# Mutations of a minibinder against a HEPN domain-containing protein

The target was a HEPN domain-containing protein from Verrucomicrobiota, possibly a single domain of it. Its binding site spanned helices and loops and combined a few hydrophobic side chains with many charged ones.

Target sequence: MTDIELTRALERGEIASQNFHHASHLHVAWVYLSESSSVKQAADKMRNTLRAFASAAGKLEKYHETITLFWVHLLSAARARAGRRSLEEIVHANPRLLEKNFPLTYYSRERLFSETARTSWVEPDLKPLSIDAITFCSSSSPGDTSDRALSR

Starting 69-residue minibinder: LKPASEYSLKELKILAREYQIYDYSEEETLELVNVLEEAIENAPESEKAELQKAYDMAFKIYLEVKNGQ

Predicted structure:
């Protein structure tokens, strides 16, 4: 299934929760960034789609605004600096993007998992998120980060 | 996860919220339920109500993960 096919199926409510994983989030955000005239437009699409997905599953409380917007902004910055590179190439150069908990580099657990962060955007408290958060001249590329696979 | 005695009430509430947001396995979620059960057993009475809320959240998540197959 292509990332465009995934995105349209998600919008139509055809993706079961057990088949939607962190990598799925990255692909959908990438599609919206590619289709949108601005980061704000991509973020709005991502919010609307993920809220609808969570609501249809009866789990609207699982939707997380700060995490959602974090990834949209991070991928936007990565896309802007990557030239013509694909999402796969960017992830290969920055394998920490596959770590669902990567936002904890920037947020304490207390802030990230607060109700305020779940319902609205809050700023990071550990490290500022900047356009330089992802490097493509990567002398420090993590490369071989091992992570436990999500069953969903 | 650490033994229940190594967490504060605040930390256990944060963990339950983390498990609501991120997808963890049935085994990982059951482990959180067991940690919270142990915490309730050993807690001062003044903390048991708040721990029960965290336990109820974790147990609901565990059942959802178990039944989502």
């Amino acid at each position: 299934m292509t990332d465009i096919e995934l995105t349209r199926a998600l919008e139509r409510g055809e993706i079961a929760s057990q088949n939607f994983h962190h990598a799925s989030h990255l692909h959908v955000a990438w599609v919206y960034l590619s289709e949108s005239s601005s980061v704000k437009q991509a973020a709005d699409k991502m919010r609307n789609t993920l809220r609808a997905f969570a609501s249809a599953a009866g789990k609207l409380e699982k939707y997380h605004e700060t995490i959602t917007l974090f990834w949209v902004h991070l991928l936007s910055a990565a896309r802007a600096r990557a030239g013509r590179r694909s999402l796969e190439e960017i992830v290969h150069a920055n394998p920490r993007l596959l770590e669902k908990n990567f936002p904890l580099t920037y947020y304490s657990r207390e802030r990230l998992f607060s109700e305020t962060a779940r319902t609205s955007w809050v700023e990071p408290d550990l490290k500022p998120l900047s356009i330089d958060a992802i490097t493509f001249c990567s002398s420090s590329s993590p490369g071989d980060t091992s992570d436990r696979a999500l069953s969903r | 996860l650490k033994p229940a005695s190594e967490y504060s009430l605040k930390e256990l509430k944060i963990l339950a919220r983390e498990y609501q947001i991120y997808d963890y396995s049935e085994e990982e979620t059951l482990e959180l339920v067991n940690v919270l059960e142990e915490a309730i057993e050993n807690a001062p009475e003044s903390e048991k109500a708040e721990l029960q809320k965290a336990y109820d959240m974790a147990f609901k998540i565990y059942l959802e993960v178990k039944n989502g197959q």

The binder's first helix and the following loop met target I67 and F113 and charged residues around them, including E61, K62, K100, R109 and R118. All structures and binding outcomes below were predicted computationally, not measured.

## 1. E18->D and I21->L

In helix 1, E18 formed a salt bridge with target R109 and rested on F113, while I21 contacted target K62, H64, F113 and R118. With E18->D and I21->L, predicted affinity fell sharply. No reliable pose emerged, perhaps because aspartate lacked reach or leucine's branching fit poorly. The starting sequence remained the working design.

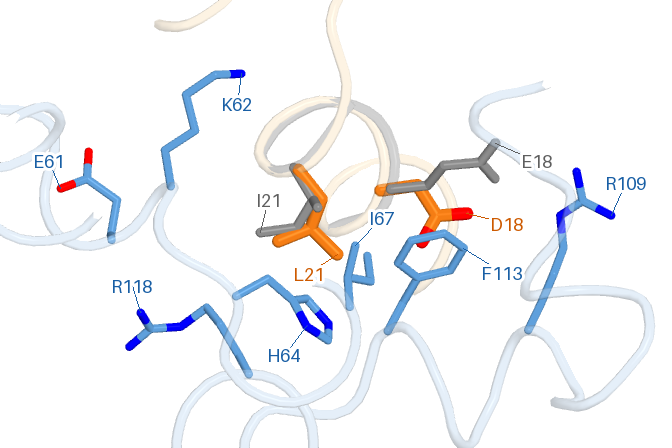
I21->L and E18->D overlaid on the starting pose, with old side chains gray, new ones orange and target residues, including H64, R109 and F113, blue. Dashes in these pictures mark polar contacts in a single prediction; the text goes by what most predictions agree on, which may be fewer bonds.

## 2. I14->A, R17->I and I21->V

Along helix 1, I14 lay against target R109, E110 and F113, and both R17 and I21 also touched target F113. When I14->A, R17->I and I21->V were modeled, the complex was stabilized, and this mutant became the working design.

I17 covered target F113 and S114, whereas A14 only grazed the target. V21 kept the backbone hydrogen bond to target K62 and contacts with H64 and R118. Binder K10 lost its salt bridge to target E110. Placing isoleucine on an aromatic ring may have outweighed the losses, although no mutation was tested alone.

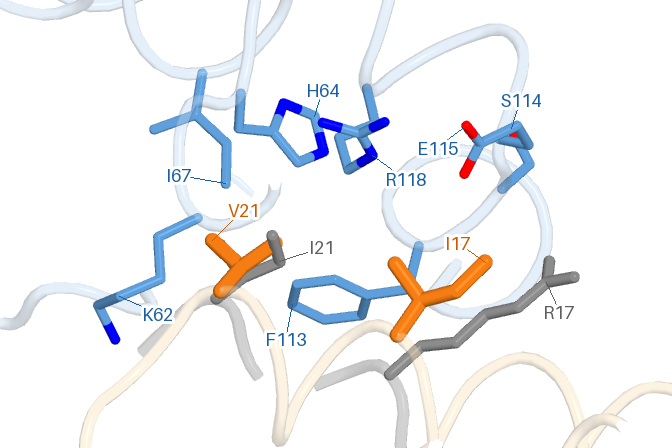
I21->V and R17->I near target H64, F113, S114 and R118.

## 3. I17->M and V21->E

I17 sat on target F113 and S114, and V21 on target H64 and R118. For I17->M with V21->E, binding was expected to fall steeply. The binder could not be placed reliably, possibly because glutamate brought a charge into a closely packed position.

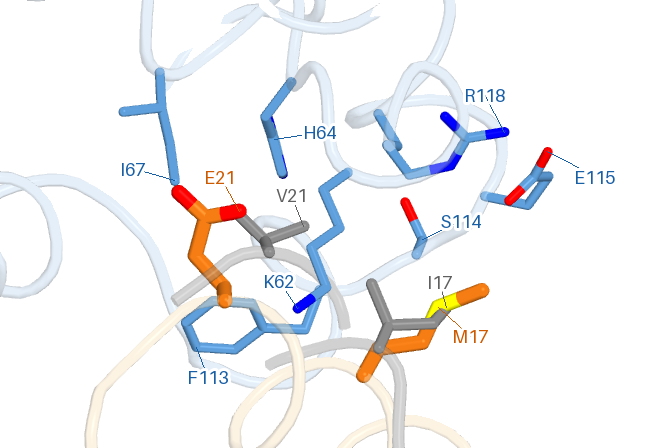
V21->E and I17->M near target H64, F113 and R118.

## 4. K10->L, E18->A and K60->R

K10 in helix 1 brushed target E110, E18 paired with target R109, and K60 in helix 3 paired with target E61. For predicted binding, K10->L, E18->A and K60->R were very harmful, leaving no dependable pose. Arginine preserved the charge at position 60, so the missing carboxylate at 18 was a plausible cause.

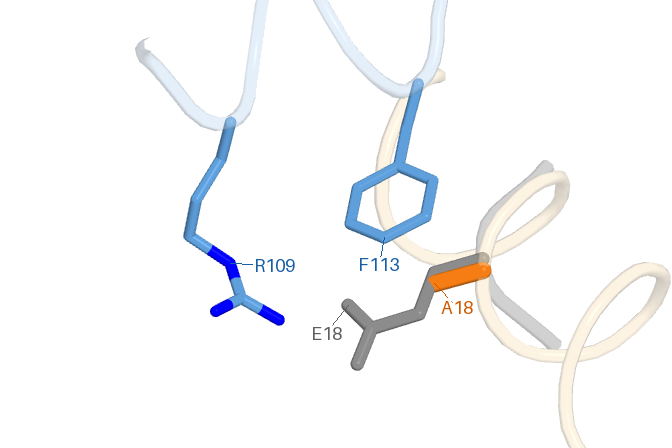
E18->A overlaid on the working design's pose, beside target R109 and F113.

## 5. T29->V and F59->Y

Neither T29 in helix 2 nor F59 in helix 3 touched the target consistently. With T29->V and F59->Y, predicted affinity rose, and both were carried into the working design. The new residues also lacked steady target contacts, so the interface did not explain the gain. An effect on the binder's own fold was possible.

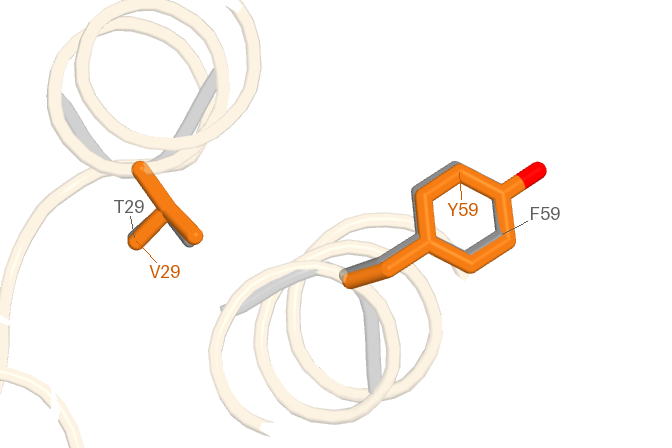
T29->V and F59->Y, with no target residue near enough to draw.

## 6. A14->K, E18->P and K60->R

A14 skimmed target R109, E110 and F113, while E18 and K60 formed salt bridges with target R109 and E61, respectively. When A14->K, E18->P and K60->R were modeled, the complex was greatly destabilized and had no clear pose. Proline removed an acid and, lacking a backbone amide hydrogen, may also have distorted helix 1.

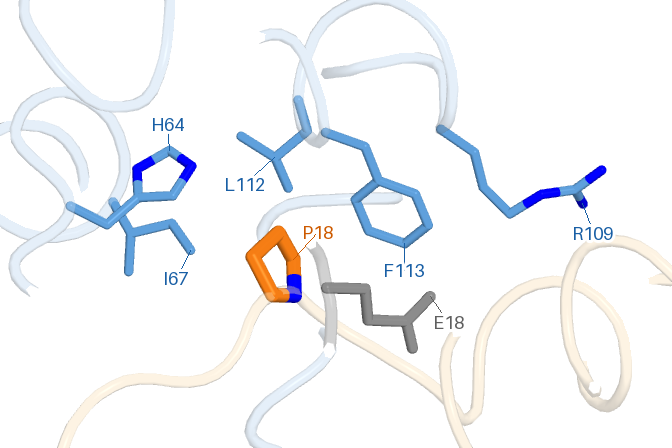
E18->P near target R109, L112 and F113.

## 7. K10->Y and A14->F

K10 and A14 made only glancing contacts around target E110. For K10->Y with A14->F, the model expected much weaker binding. It found no convincing pose, suggesting that the aromatic rings may have crowded this edge of the site.

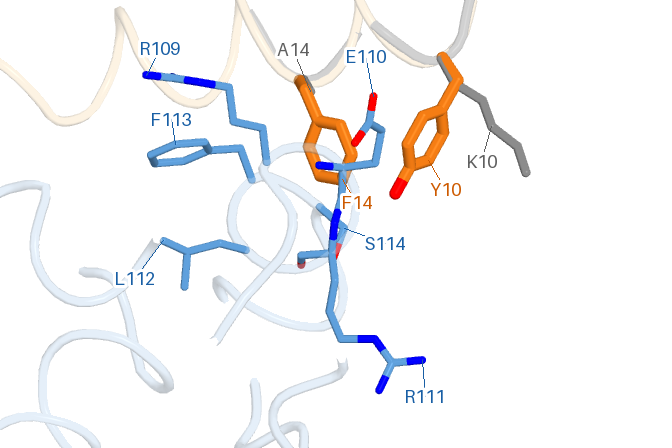
A14->F and K10->Y overlaid on the working design's pose, near target R109, E110 and F113.

## 8. Q20->E and Y22->E

Q20, late in helix 1, touched target E61 and made a backbone hydrogen bond to K62. Y22, in the loop, lay against target I67, K100 and F113 and hydrogen-bonded to the K100 backbone. For computed binding, Q20->E and Y22->E were highly detrimental.

E20 and E22 gained salt bridges to target R118 and K100, respectively. These apparently could not offset the lost aromatic packing and the like charges of binder E20 and target E61.

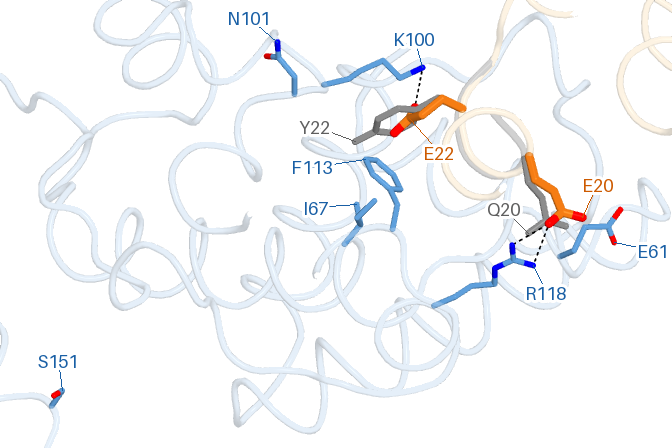
Y22->E and Q20->E near target E61, K100, F113 and R118.

## 9. A14->I, Q20->A and Y22->F

A14 grazed the target, Q20 leaned on target E61, and Y22 bonded to the backbone of target K100. With A14->I, Q20->A and Y22->F, predicted affinity dropped substantially.

I14 packed against target E110 and F113, but A20 lost target E61. F22, lacking the hydroxyl, lost the hydrogen bond and exchanged target I67 for N101 and L104. Binder V21 also lost its bond to target K62. The added packing probably could not replace these interactions.

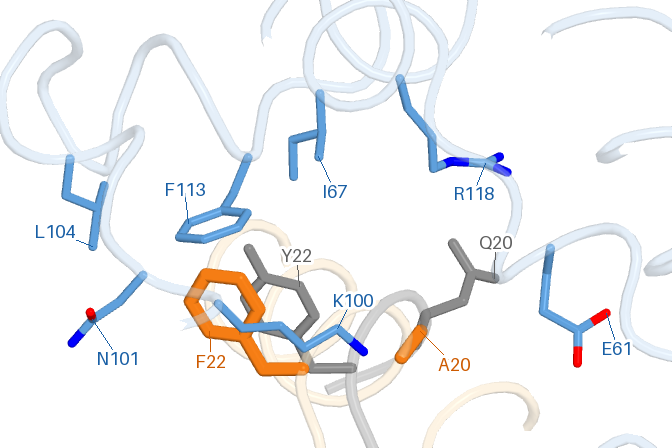
Y22->F and Q20->A near target E61, I67, K100 and L104.

## 10. E18->S, Q20->M and V21->A

E18 paired with target R109, while Q20 and V21 made backbone hydrogen bonds to target K62. When E18->S, Q20->M and V21->A were modeled, the complex was severely destabilized. Its pose was uncertain, plausibly because serine offered no charge and alanine too little surface.

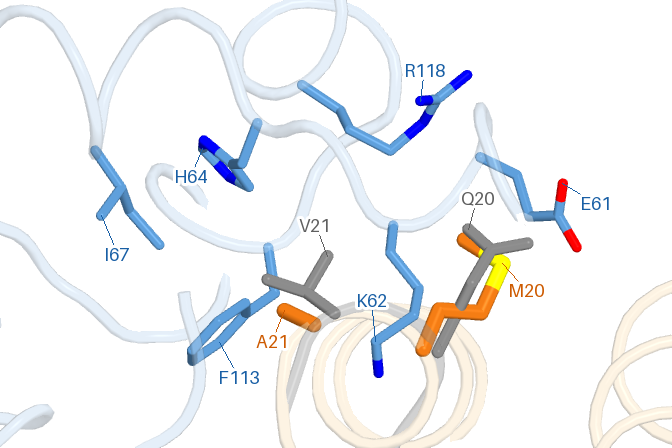
V21->A and Q20->M overlaid on the working design's pose, near target E61, K62 and H64.

## 11. E18->Y and Y22->E

E18 and Y22 both touched target F113 and engaged target R109 and K100, respectively. For E18->Y with Y22->E, binding was expected to fall sharply. No reliable pose remained, suggesting that the acid and the ring could not trade places.

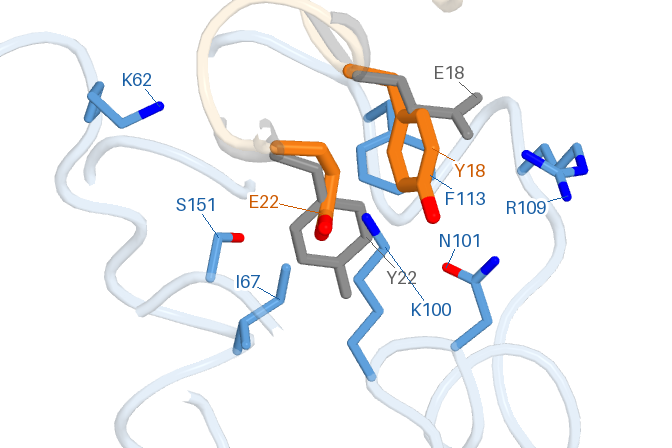
Y22->E and E18->Y overlaid on the working design's pose, near target K100, R109 and F113.

## 12. K10->Y, I17->Q and Q20->Y

K10 brushed target E110, I17 covered target F113 and S114, and Q20 met target E61 and K62. For predicted binding, K10->Y, I17->Q and Q20->Y were very damaging.

Y10 rested on target E110 and Y20 on target E61 and K62, while Q17 lost target S114. Binder positions 20 and 21 both lost their backbone hydrogen bonds to target K62, perhaps because the larger ring at 20 displaced the helix end.

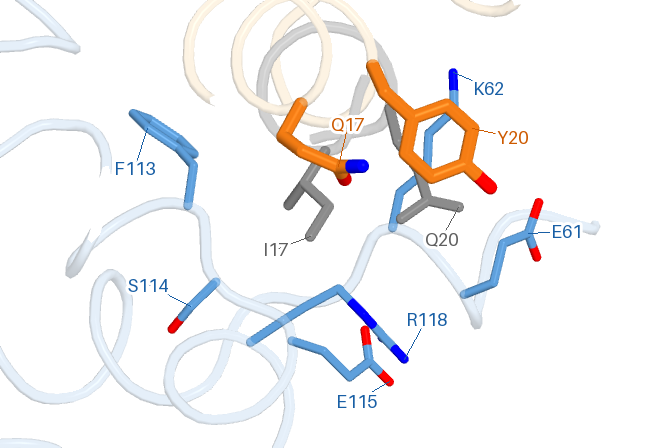
Q20->Y and I17->Q near target E61, K62, F113 and S114.

## 13. K13->F, Y22->Q and D23->Y

K13 in helix 1 skimmed target F113. In the loop, Y22 contacted target I67, K100 and F113, and D23 formed a salt bridge with target K62. With K13->F, Y22->Q and D23->Y, computed affinity fell steeply. The binder had no settled placement, possibly from losing both the ring at 22 and the charge at 23.

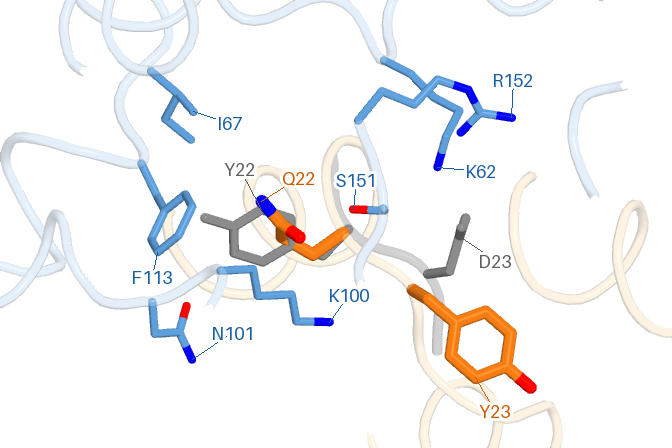
D23->Y and Y22->Q overlaid on the working design's pose, near target K62, I67 and K100.

## 14. E11->S, A14->I and Y22->M

E11 in helix 1 sat near the like-charged target E110, A14 grazed that region, and Y22 bonded to the target K100 backbone. When E11->S, A14->I and Y22->M were modeled, the complex was strongly destabilized.

S11 removed the charge conflict, I14 added packing, and M22 still touched target I67, K100 and F113. However, the pose shifted, and the hydrogen bonds from binder positions 21 and 22 disappeared. Hydrophobic contact alone may have been insufficient to position the loop.

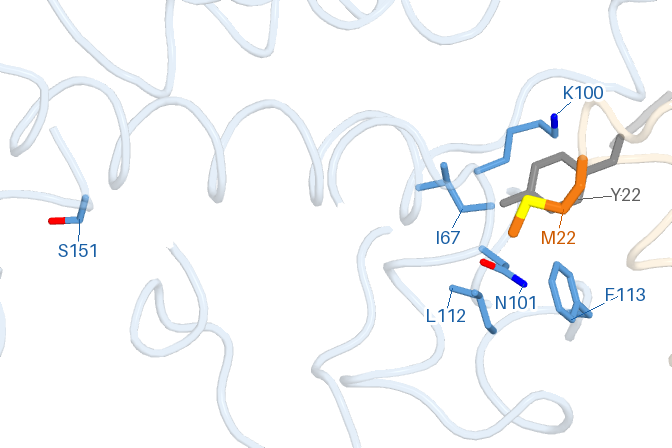
Y22->M near target I67, K100 and F113.

## 15. K13->H, E18->Q and Q20->V

K13 lightly touched target F113, E18 paired with target R109, and Q20 met target E61 and K62. For K13->H, E18->Q and Q20->V, the model expected far weaker binding and gave no dependable pose. Glutamine kept glutamate's length without its charge, which may have mattered, although valine could also have disturbed the helix end.

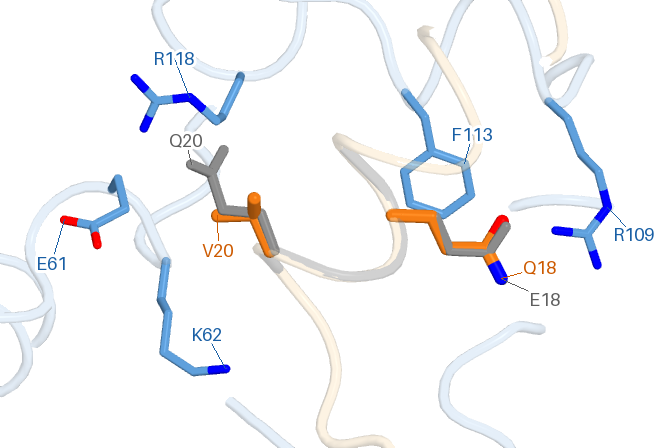
Q20->V and E18->Q overlaid on the working design's pose, near target E61, K62 and R109.

## 16. Q20->D, V21->A and Q69->A

Q20 rested on target E61 and V21 on target H64 and R118, while the C-terminal Q69 made a backbone hydrogen bond to target K59. For modeled binding, Q20->D, V21->A and Q69->A were very harmful. The pose was unresolved, with repulsion from target E61 and reduced packing at binder position 21 as possible causes.

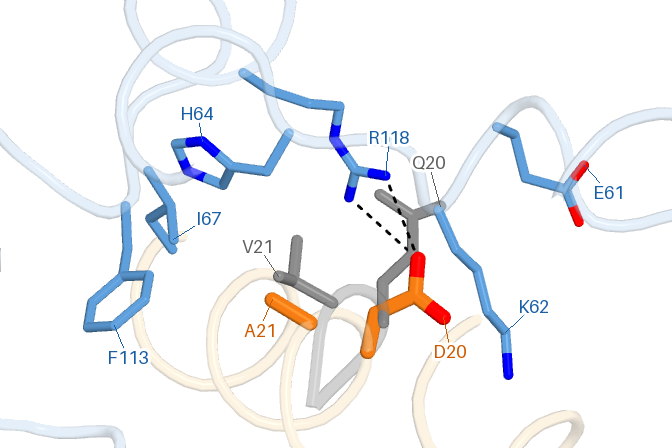
V21->A and Q20->D near target E61, H64 and R118.

## 17. I17->L and Q69->D

I17 covered target F113 and S114, and Q69 bonded to target K59. With I17->L and Q69->D, predicted affinity stayed about where it was, and the working design was retained. L17 kept the same partners, while D69 only brushed target K59. Leucine thus seemed an adequate substitute and the terminal hydrogen bond dispensable, unless opposing effects cancelled.

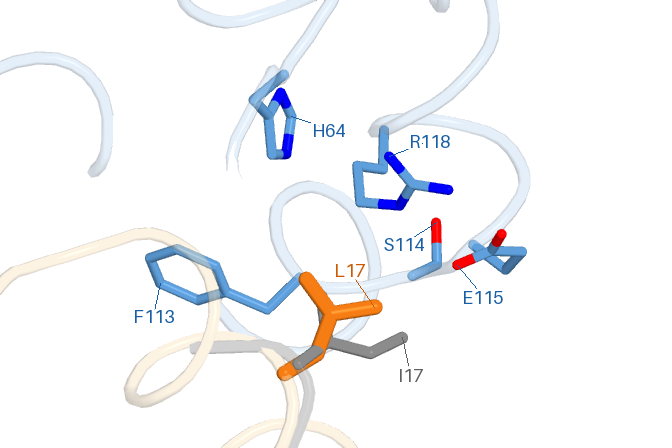
I17->L near target F113, S114 and R118.

## The final design and the target's preferences

Mutant 5 was the best design, with far better predicted binding than the start and a confidently modeled interface. It carried I14->A, R17->I, I21->V, T29->V and F59->Y.

Final sequence: LKPASEYSLKELKALAIEYQVYDYSEEEVLELVNVLEEAIENAPESEKAELQKAYDMAYKIYLEVKNGQ

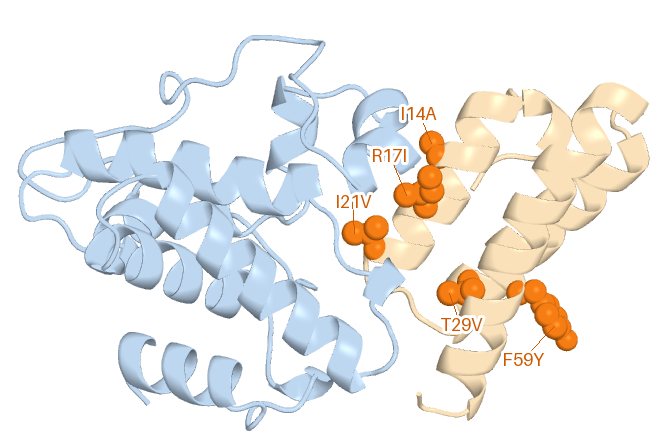
The final complex, with the target pale blue, the binder pale orange and side chains that differ from the start as orange spheres.

Because mutations always came in groups, the preferences at single positions were inferred. The predictions favored an interface carried by binder positions 17, 18 and 20 to 23. They favored isoleucine or leucine at 17 against target F113, glutamate at 18 to reach target R109, and tyrosine at 22 to combine aromatic packing with a hydrogen bond to target K100. Glutamine at 20 and a beta-branched hydrophobic residue at 21, valine in the best design, supported backbone bonds to target K62, which also paired with binder D23. Alanine sufficed at 14, and V29 with Y59 helped from outside the interface.

The predictions disfavored combinations that replaced E18, Q20 or Y22, put alanine, leucine or glutamate at 21, or added aromatic bulk at 10 and 14. Overall, they favored preserving the hydrogen bonds and packing around the end of helix 1 over adding contacts at their expense.